Client: My target is the bacterial citrate lyase acyl carrier protein: MKINQPAVAGTLESGDVMIRIAPLDTQDIDLQINSSVEKQFGDAIRTTILDVLARYNVRGVQLNVDDKGALDCILRARLEALLARASGIPALPWEDCQ

My starting nanobody, numbered sequentially like the target, is: QVQLVESGGGLVQAGGSLRLSCAASGRTSSITHMGWFRQAPGKEREFVAAINWYSGSTYYADSVKGRFTISRDNAKNTVYLQMNSLKPEDTAVYYCAALVEEVRGPGYYHYRPYWGQGTQVTVSS

Modelled complex:
Amino acid sequence: MKINQPAVAGTLESGDVMIRIAPLDTQDIDLQINSSVEKQFGDAIRTTILDVLARYNVRGVQLNVDDKGALDCILRARLEALLARASGIPALPWEDCQ
Amino acid sequence: QVQLVESGGGLVQAGGSLRLSCAASGRTSSITHMGWFRQAPGKEREFVAAINWYSGSTYYADSVKGRFTISRDNAKNTVYLQMNSLKPEDTAVYYCAALVEEVRGPGYYHYRPYWGQGTQVTVSS
């Protein structure tokens, strides 16, 4: 999946996460996480993000993540919606966390 | 800082099998993912498979799903690609890749890909 444009997904509401993406000129990934629970859950948040990026073969991006305590399935859903928007693919309905 | 050495490439008949290996050395403790890419002459490098180094979760391109299997041996810092039911269109140079995490500050993480030199796989009809 090729990231062609900046995009945003999610909200800053409690139990949600807001994620911003922009393409880079390199194949590196820059990740900034702002979360009140980063010391306790930062590794899990990073792992989920990297797994989703690997699943869709996404490289060369900057991500800014503002987490307000989102469950793993919410984080995955927001990130998948974000990647679809940023690649120029129309947003498709995703199953909500169950 | 990370060096990747592929092996196991060669010539094989269509329908045959090969197993690729990639050994990582250097500062391997920060590897988050390893994987395989391939490049046929005149084409762009394409994704084949990846594995999360710690969880073992695997990801495949649609063109190889069901035929190729990625696996790891963390004690040896080695990733494998078992390639079955090979087709002439699988002919390419196969590159090992590793994604390395670098912590730049609180909440700021940088990830850089490292590449091997590649191993040739040729599938004859």

Consultant: All structures and outcomes here are computed, not measured, with each effect drawn from a comparison of predicted interfaces.

Client: Would ordering H33F, Y59Q, G107H and Y111V together give me a better binder?

Consultant: No, a far worse one is predicted, with no reliable pose. In the starting design, binder His33 and Tyr59 contact the target helix around Asp51, while Gly107 and Tyr111 in CDR3 pair through their backbones with target Ile33 and Ile29. With all four changed, none can be singled out.

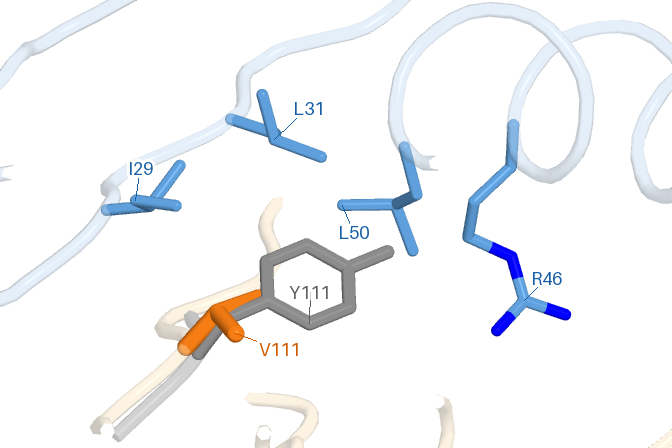
Y111V near target Ile29, Leu31 and Leu50, with the old side chain gray, the new one orange and target residues blue. In every panel, a dashed line is a polar contact in that particular model; the discussion ignores those that don't recur across predictions.

Client: True or false: combining Y54R, S55T, Y108H and Y109T would favor binding.

Consultant: True, by prediction, and this variant becomes the baseline. Binder His108 hydrogen-bonds to target Asp30, where tyrosine only grazed the strand. Thr109 gives up tyrosine's wider contacts but keeps the backbone bond to target Leu31 and packing against Arg46. Binder Pro106 and Gly107 gain backbone bonds to target Gln32, though binder Glu101 loses its salt bridge to target Arg46. The two CDR2 mutations make no lasting contact. A closer fit along the strand may explain the gain.

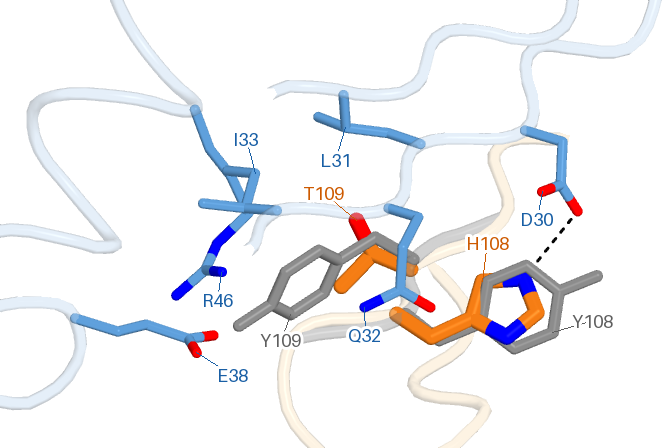
Y109T and Y108H with target Asp30, Leu31, Gln32 and Arg46.

Client: What is the net effect of L99D on binding?

Consultant: A large predicted loss, leaving no trustworthy pose. Leu99 in CDR3 only brushes target Ile29 and Leu50, but a charge beside those hydrophobic residues may be costly in this baseline.

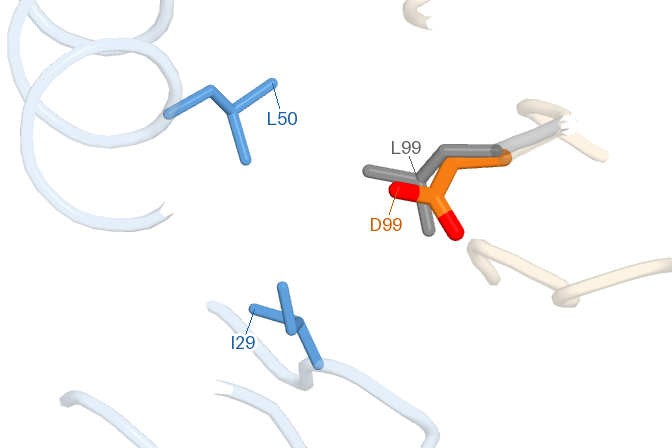
L99D overlaid on the earlier pose, near target Ile29 and Leu50.

Client: Does the variant with N52D, L99F, G107E and P113G outperform the baseline?

Consultant: No, it is predicted to underperform badly, without a dependable pose. Binder Asn52 hydrogen-bonded to target Asp51, and Gly107 to target Glu38, so both new acids could face like charges. The proline resting on target Gln27 and Asp28 also goes.

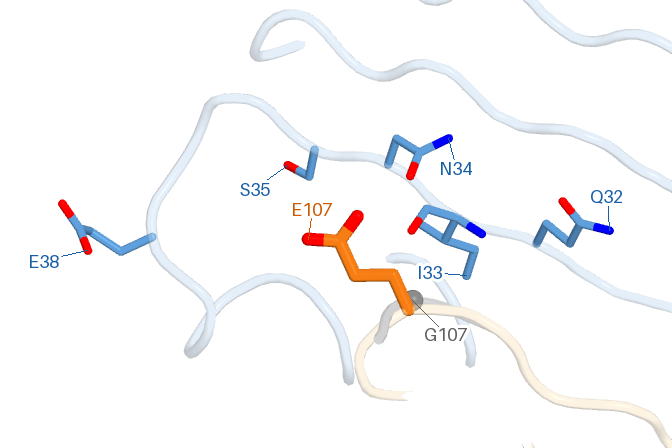
G107E with target Gln32, Ile33 and Glu38.

Client: Can you tell me whether N52D, L99I, Y111E and R112V together improve affinity?

Consultant: No, predicted affinity drops sharply, and the placement is uncertain. Binder Tyr111 lay against target Ile29, Leu31 and Leu50, an unpromising site for glutamate. Binder Arg112 also had a salt bridge to target Asp28, which valine cannot make.

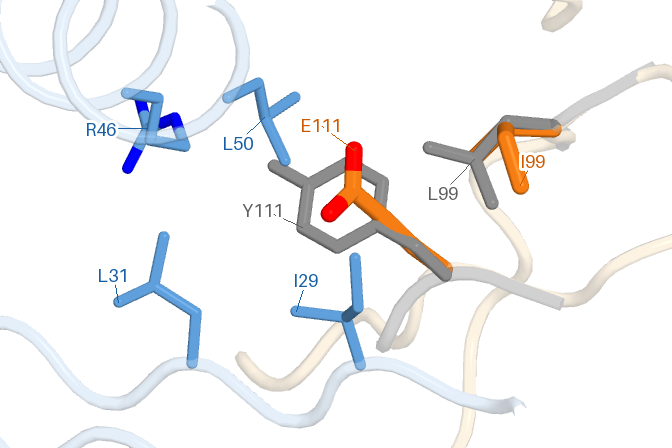
Y111E and L99I overlaid on the earlier pose, near target Ile29, Leu31 and Leu50.

Client: Would ordering H33Q with T58A get me a better binder?

Consultant: No, an equivalent one is expected, so the baseline stays. In CDR1, His33 packed against target Leu50 and hydrogen-bonded to Asp51, whereas glutamine just skims Leu50 and Ala54. Those histidine contacts seem dispensable. Binder position 58 has no lasting contact either way.

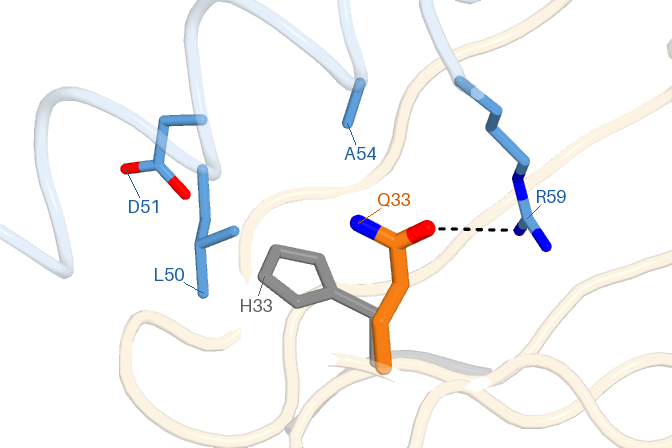
H33Q with target Leu50, Asp51 and Ala54.

Client: True or false: T109I plus Y111R would favor binding.

Consultant: False; the prediction strongly disfavors it and offers no credible pose. Both binder positions pair with the target strand. Arginine would bring charge to the hydrophobic patch under Tyr111, though isoleucine, replacing the threonine against target Arg46, could contribute too.

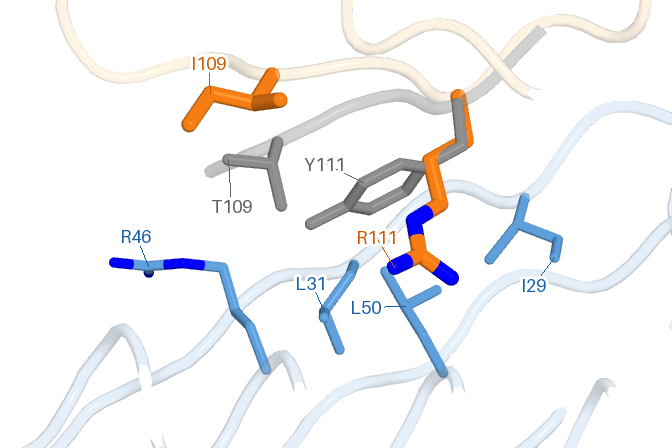
Y111R and T109I overlaid on the earlier pose, near target Ile29, Leu31, Arg46 and Leu50.

Client: What is the net effect of Y59N with P106W?

Consultant: A large computed loss, with no settled pose. Binder Tyr59 spans target Asp51, Ala54 and Arg55, and asparagine is probably too short to do that. Replacing Pro106 may also reshape the loop where its backbone bonds to target Gln32.

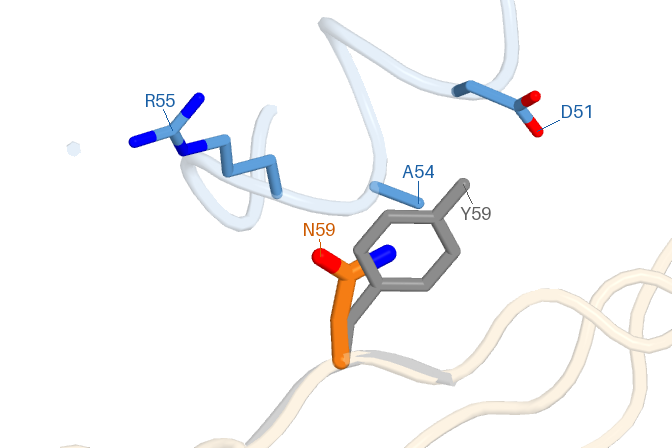
Y59N overlaid on the earlier pose, near target Asp51, Ala54 and Arg55.

Client: Does N52L with L99D outperform the baseline?

Consultant: Yes, it is predicted to outperform, and becomes the new baseline. Binder Leu52 packs against target Asp51 in place of asparagine's hydrogen bond, and Asp99 forms a salt bridge with target Arg59. Binder His33 loses its packing on target Leu50, and Gly107 its bond to target Glu38. L99D alone was strongly disfavored, so its effect depends on position 52. Leucine may let the aspartate settle beside the arginine, but N52L by itself is untested.

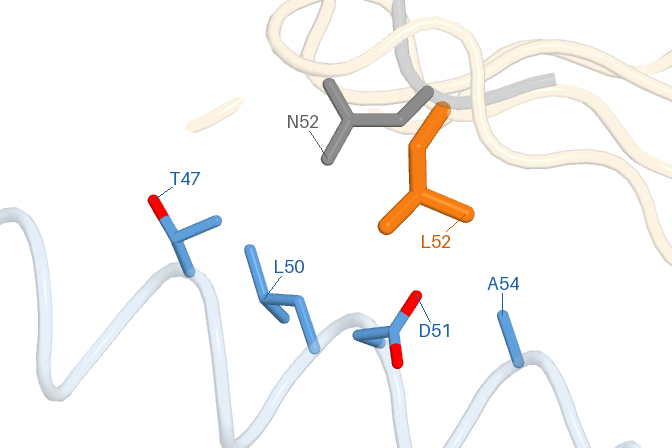
N52L with target Thr47, Leu50, Asp51 and Ala54.

Client: Does T58A alone improve affinity?

Consultant: No, predicted affinity is steady, and Thr58 stays. Neither side chain at this CDR2 position holds a target contact. Binder Arg54 gains a hydrogen bond to target Thr47, without evident benefit.

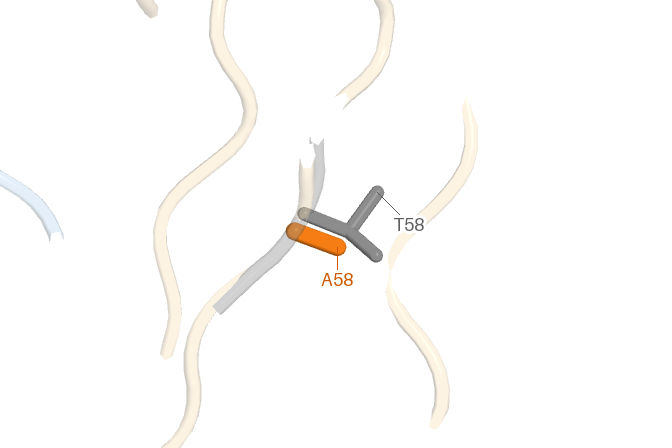
T58A, with no target residue close enough to be drawn.

Client: Would ordering Y59M give me a better binder?

Consultant: No, a much worse one in the prediction. Methionine keeps only the packing against target Ala54, losing the hydrogen bond to Asp51 and the contact with Arg55. This single mutation suggests that the helix needs more than a hydrophobic neighbor: tyrosine supplies both a broad ring and a hydroxyl.

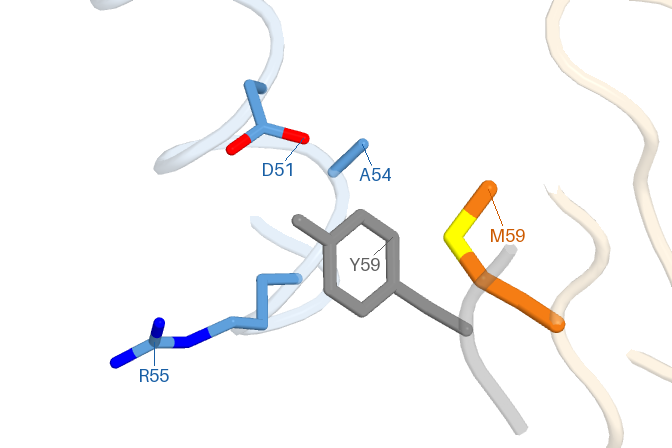
Y59M with target Asp51, Ala54 and Arg55.

Client: True or false: G107L would favor binding.

Consultant: False; it is expected to disfavor binding strongly. Leucine keeps the backbone pairing with target Ile33 and adds packing on Ile33 and Glu38, but binder residues 106 and 107 both lose their bonds to target Gln32. Glycine probably permits a loop shape that is worth more than the added packing.

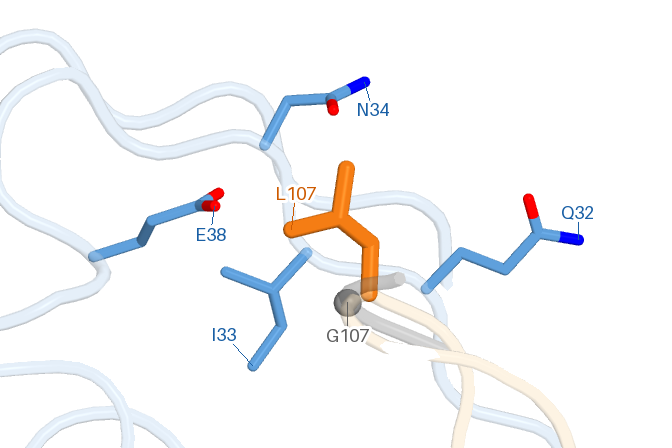
G107L with target Gln32, Ile33 and Glu38.

Client: What is the net effect of Y59E, T109R, H110T and R112K together?

Consultant: A large predicted loss. Binder Glu59 loses tyrosine's hold on the helix, Arg109 puts a positive charge close to target Arg46, and Thr110 lacks histidine's hydrogen bonds to target Asp28 and Asp30. Lys112 gains a salt bridge with target Asp28, which apparently cannot offset the rest.

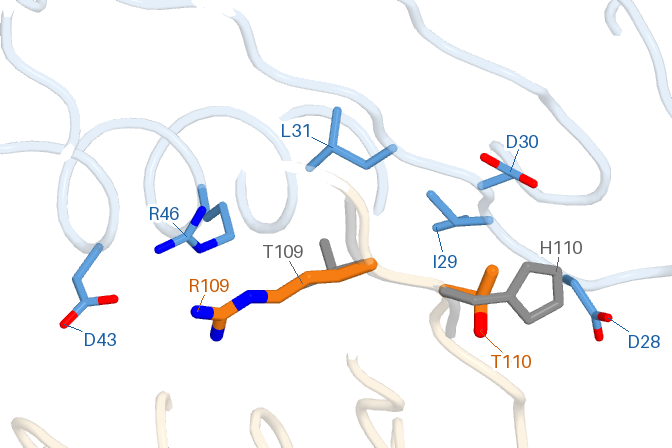
T109R and H110T with target Asp28, Asp30, Leu31 and Arg46.

Client: Does H33Q alone outperform the baseline?

Consultant: Yes, it outperforms in the prediction and is carried forward. Binder His33 now only grazes target Arg59, and glutamine lightly touches that residue and Ala54. Nearby, binder Leu52 gains packing on target Ala54, and Arg54 bonds to target Thr47. That bond also appeared with T58A to no advantage, so the contacts explain the gain only partly. H33Q was neutral alongside T58A on an earlier baseline, so its surroundings may matter.

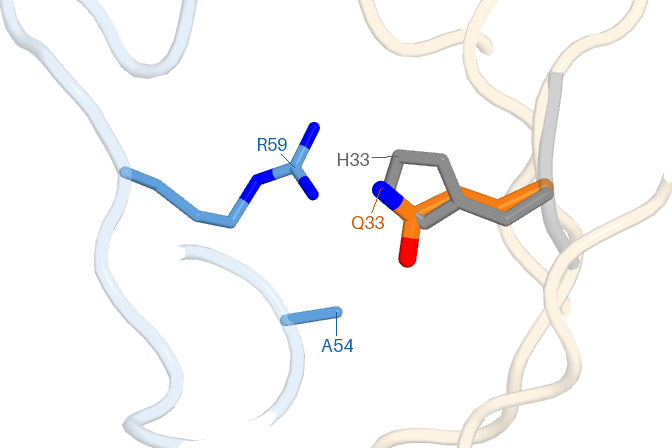
H33Q with target Ala54 and Arg59.

Client: Does Y111F with R112Y improve affinity?

Consultant: No, predicted affinity falls steeply, with no convincing pose. Phenylalanine keeps the ring that lay on target Ile29, Leu31 and Leu50 but lacks the hydroxyl, while R112Y removes a positive charge beside target Asp28. Either could be responsible.

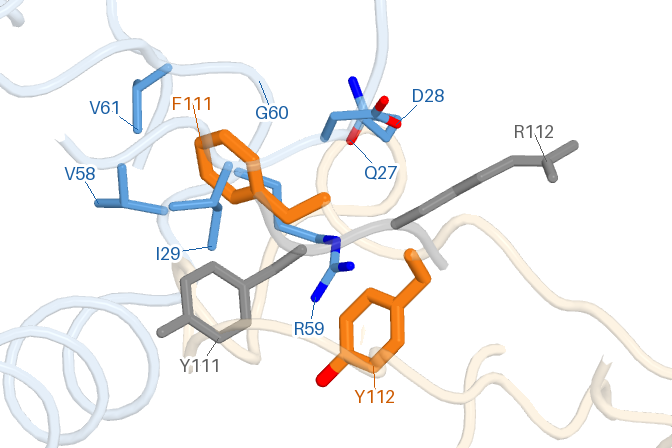
Y111F and R112Y overlaid on the earlier pose, near target Gln27, Asp28 and Ile29.

Client: Would ordering L52K, H108Y, T109W and H110Y together give me a better binder?

Consultant: No, a far worse one is expected, and its pose is unresolved. The variant replaces both binder histidines that hydrogen-bond to target Asp30, along with the leucine resting on the helix. Three large rings in a row may also crowd the target strand.

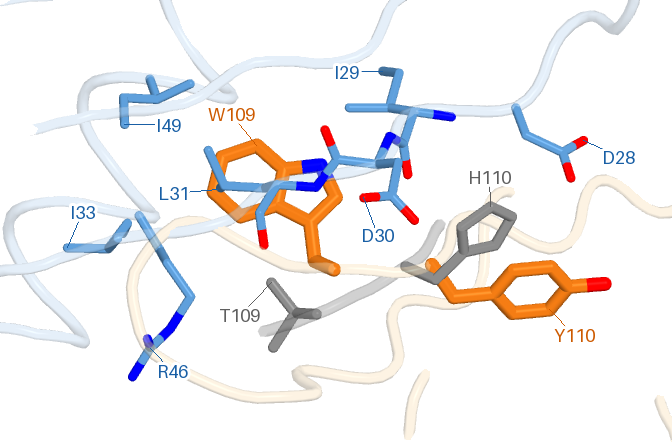
H110Y and T109W overlaid on the earlier pose, near target Asp28, Asp30, Leu31 and Arg46.

Client: True or false: Y59H with Y111K would favor binding.

Consultant: False; modelled binding is strongly disfavored, and no reliable pose emerges. Both binder tyrosines go at once. Histidine may not reach target Asp51 as tyrosine did, and lysine brings charge to the hydrophobic patch around target Leu50.

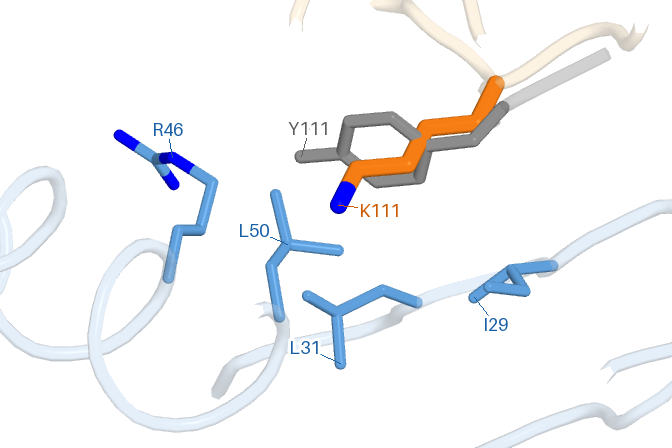
Y111K overlaid on the earlier pose, near target Ile29, Leu31 and Leu50.

Client: What is the net effect of P113G?

Consultant: A large predicted loss, and the pose shifts. Binder Pro113 rested on target Gln27 and Asp28, whereas glycine ends up faintly touching target Arg20 and Asn64. Binder Tyr59 and Thr109 lose their packing on target Asp51 and Arg46, respectively. Proline's rigidity probably helps hold CDR3 in place.

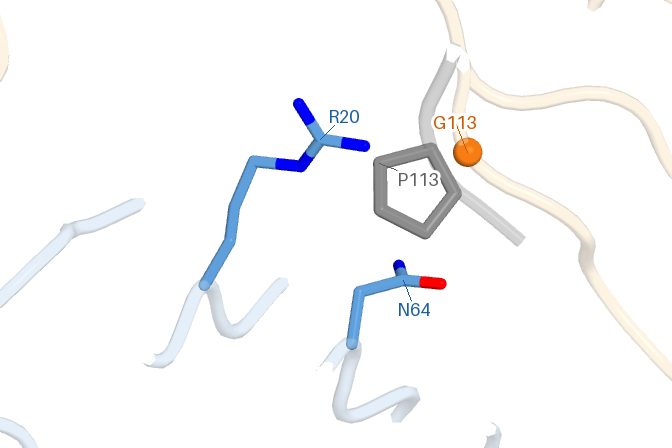
P113G near target Arg20 and Asn64, with the old binder overlaid on the new pose.

Client: Which design comes out best overall?

Consultant: The one carrying H33Q, N52L, Y54R, S55T, L99D, Y108H and Y109T. It is predicted to bind far better than the start, with a confidently modelled interface.

Its sequence is: QVQLVESGGGLVQAGGSLRLSCAASGRTSSITQMGWFRQAPGKEREFVAAILWRTGSTYYADSVKGRFTISRDNAKNTVYLQMNSLKPEDTAVYYCAADVEEVRGPGHTHYRPYWGQGTQVTVSS

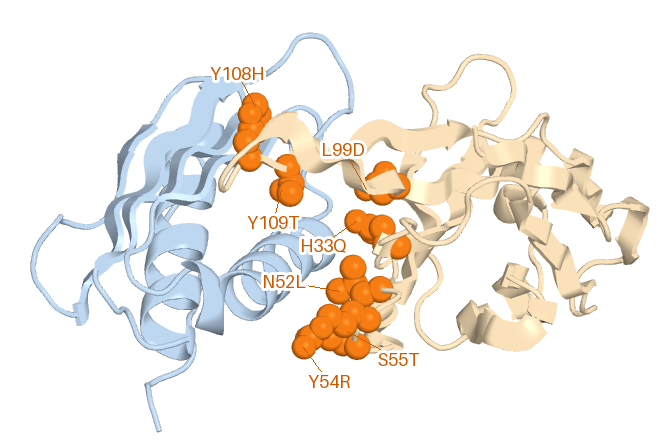
The whole final complex, with the target pale blue, the binder pale orange and side chains that differ from the start as orange spheres.

Client: What does this target want from a binder?

Consultant: The predictions favor a CDR3 whose backbone pairs with the target strand from Ile29 to Ile33, through binder positions 107, 109 and 111. They favor glycine at 107 and proline at 113, each costly to replace in a single mutation. The best design also sets His108 and His110 against the target's acidic Asp28 and Asp30, a compact threonine against target Arg46, and Tyr111 over the hydrophobic patch, though those positions were only changed in combination.

On the target helix, the predictions favor binder Tyr59 for both packing and hydrogen bonding. Binder Leu52 and Asp99 are favored as a pair, with the acid reaching target Arg59, and Gln33 helps in that setting. They argue against Asp99 without Leu52, bulk at 107 and loosening the loop at 113. More tentatively, avoid charge at 111 and like charges facing target Glu38, Arg46 or Asp51.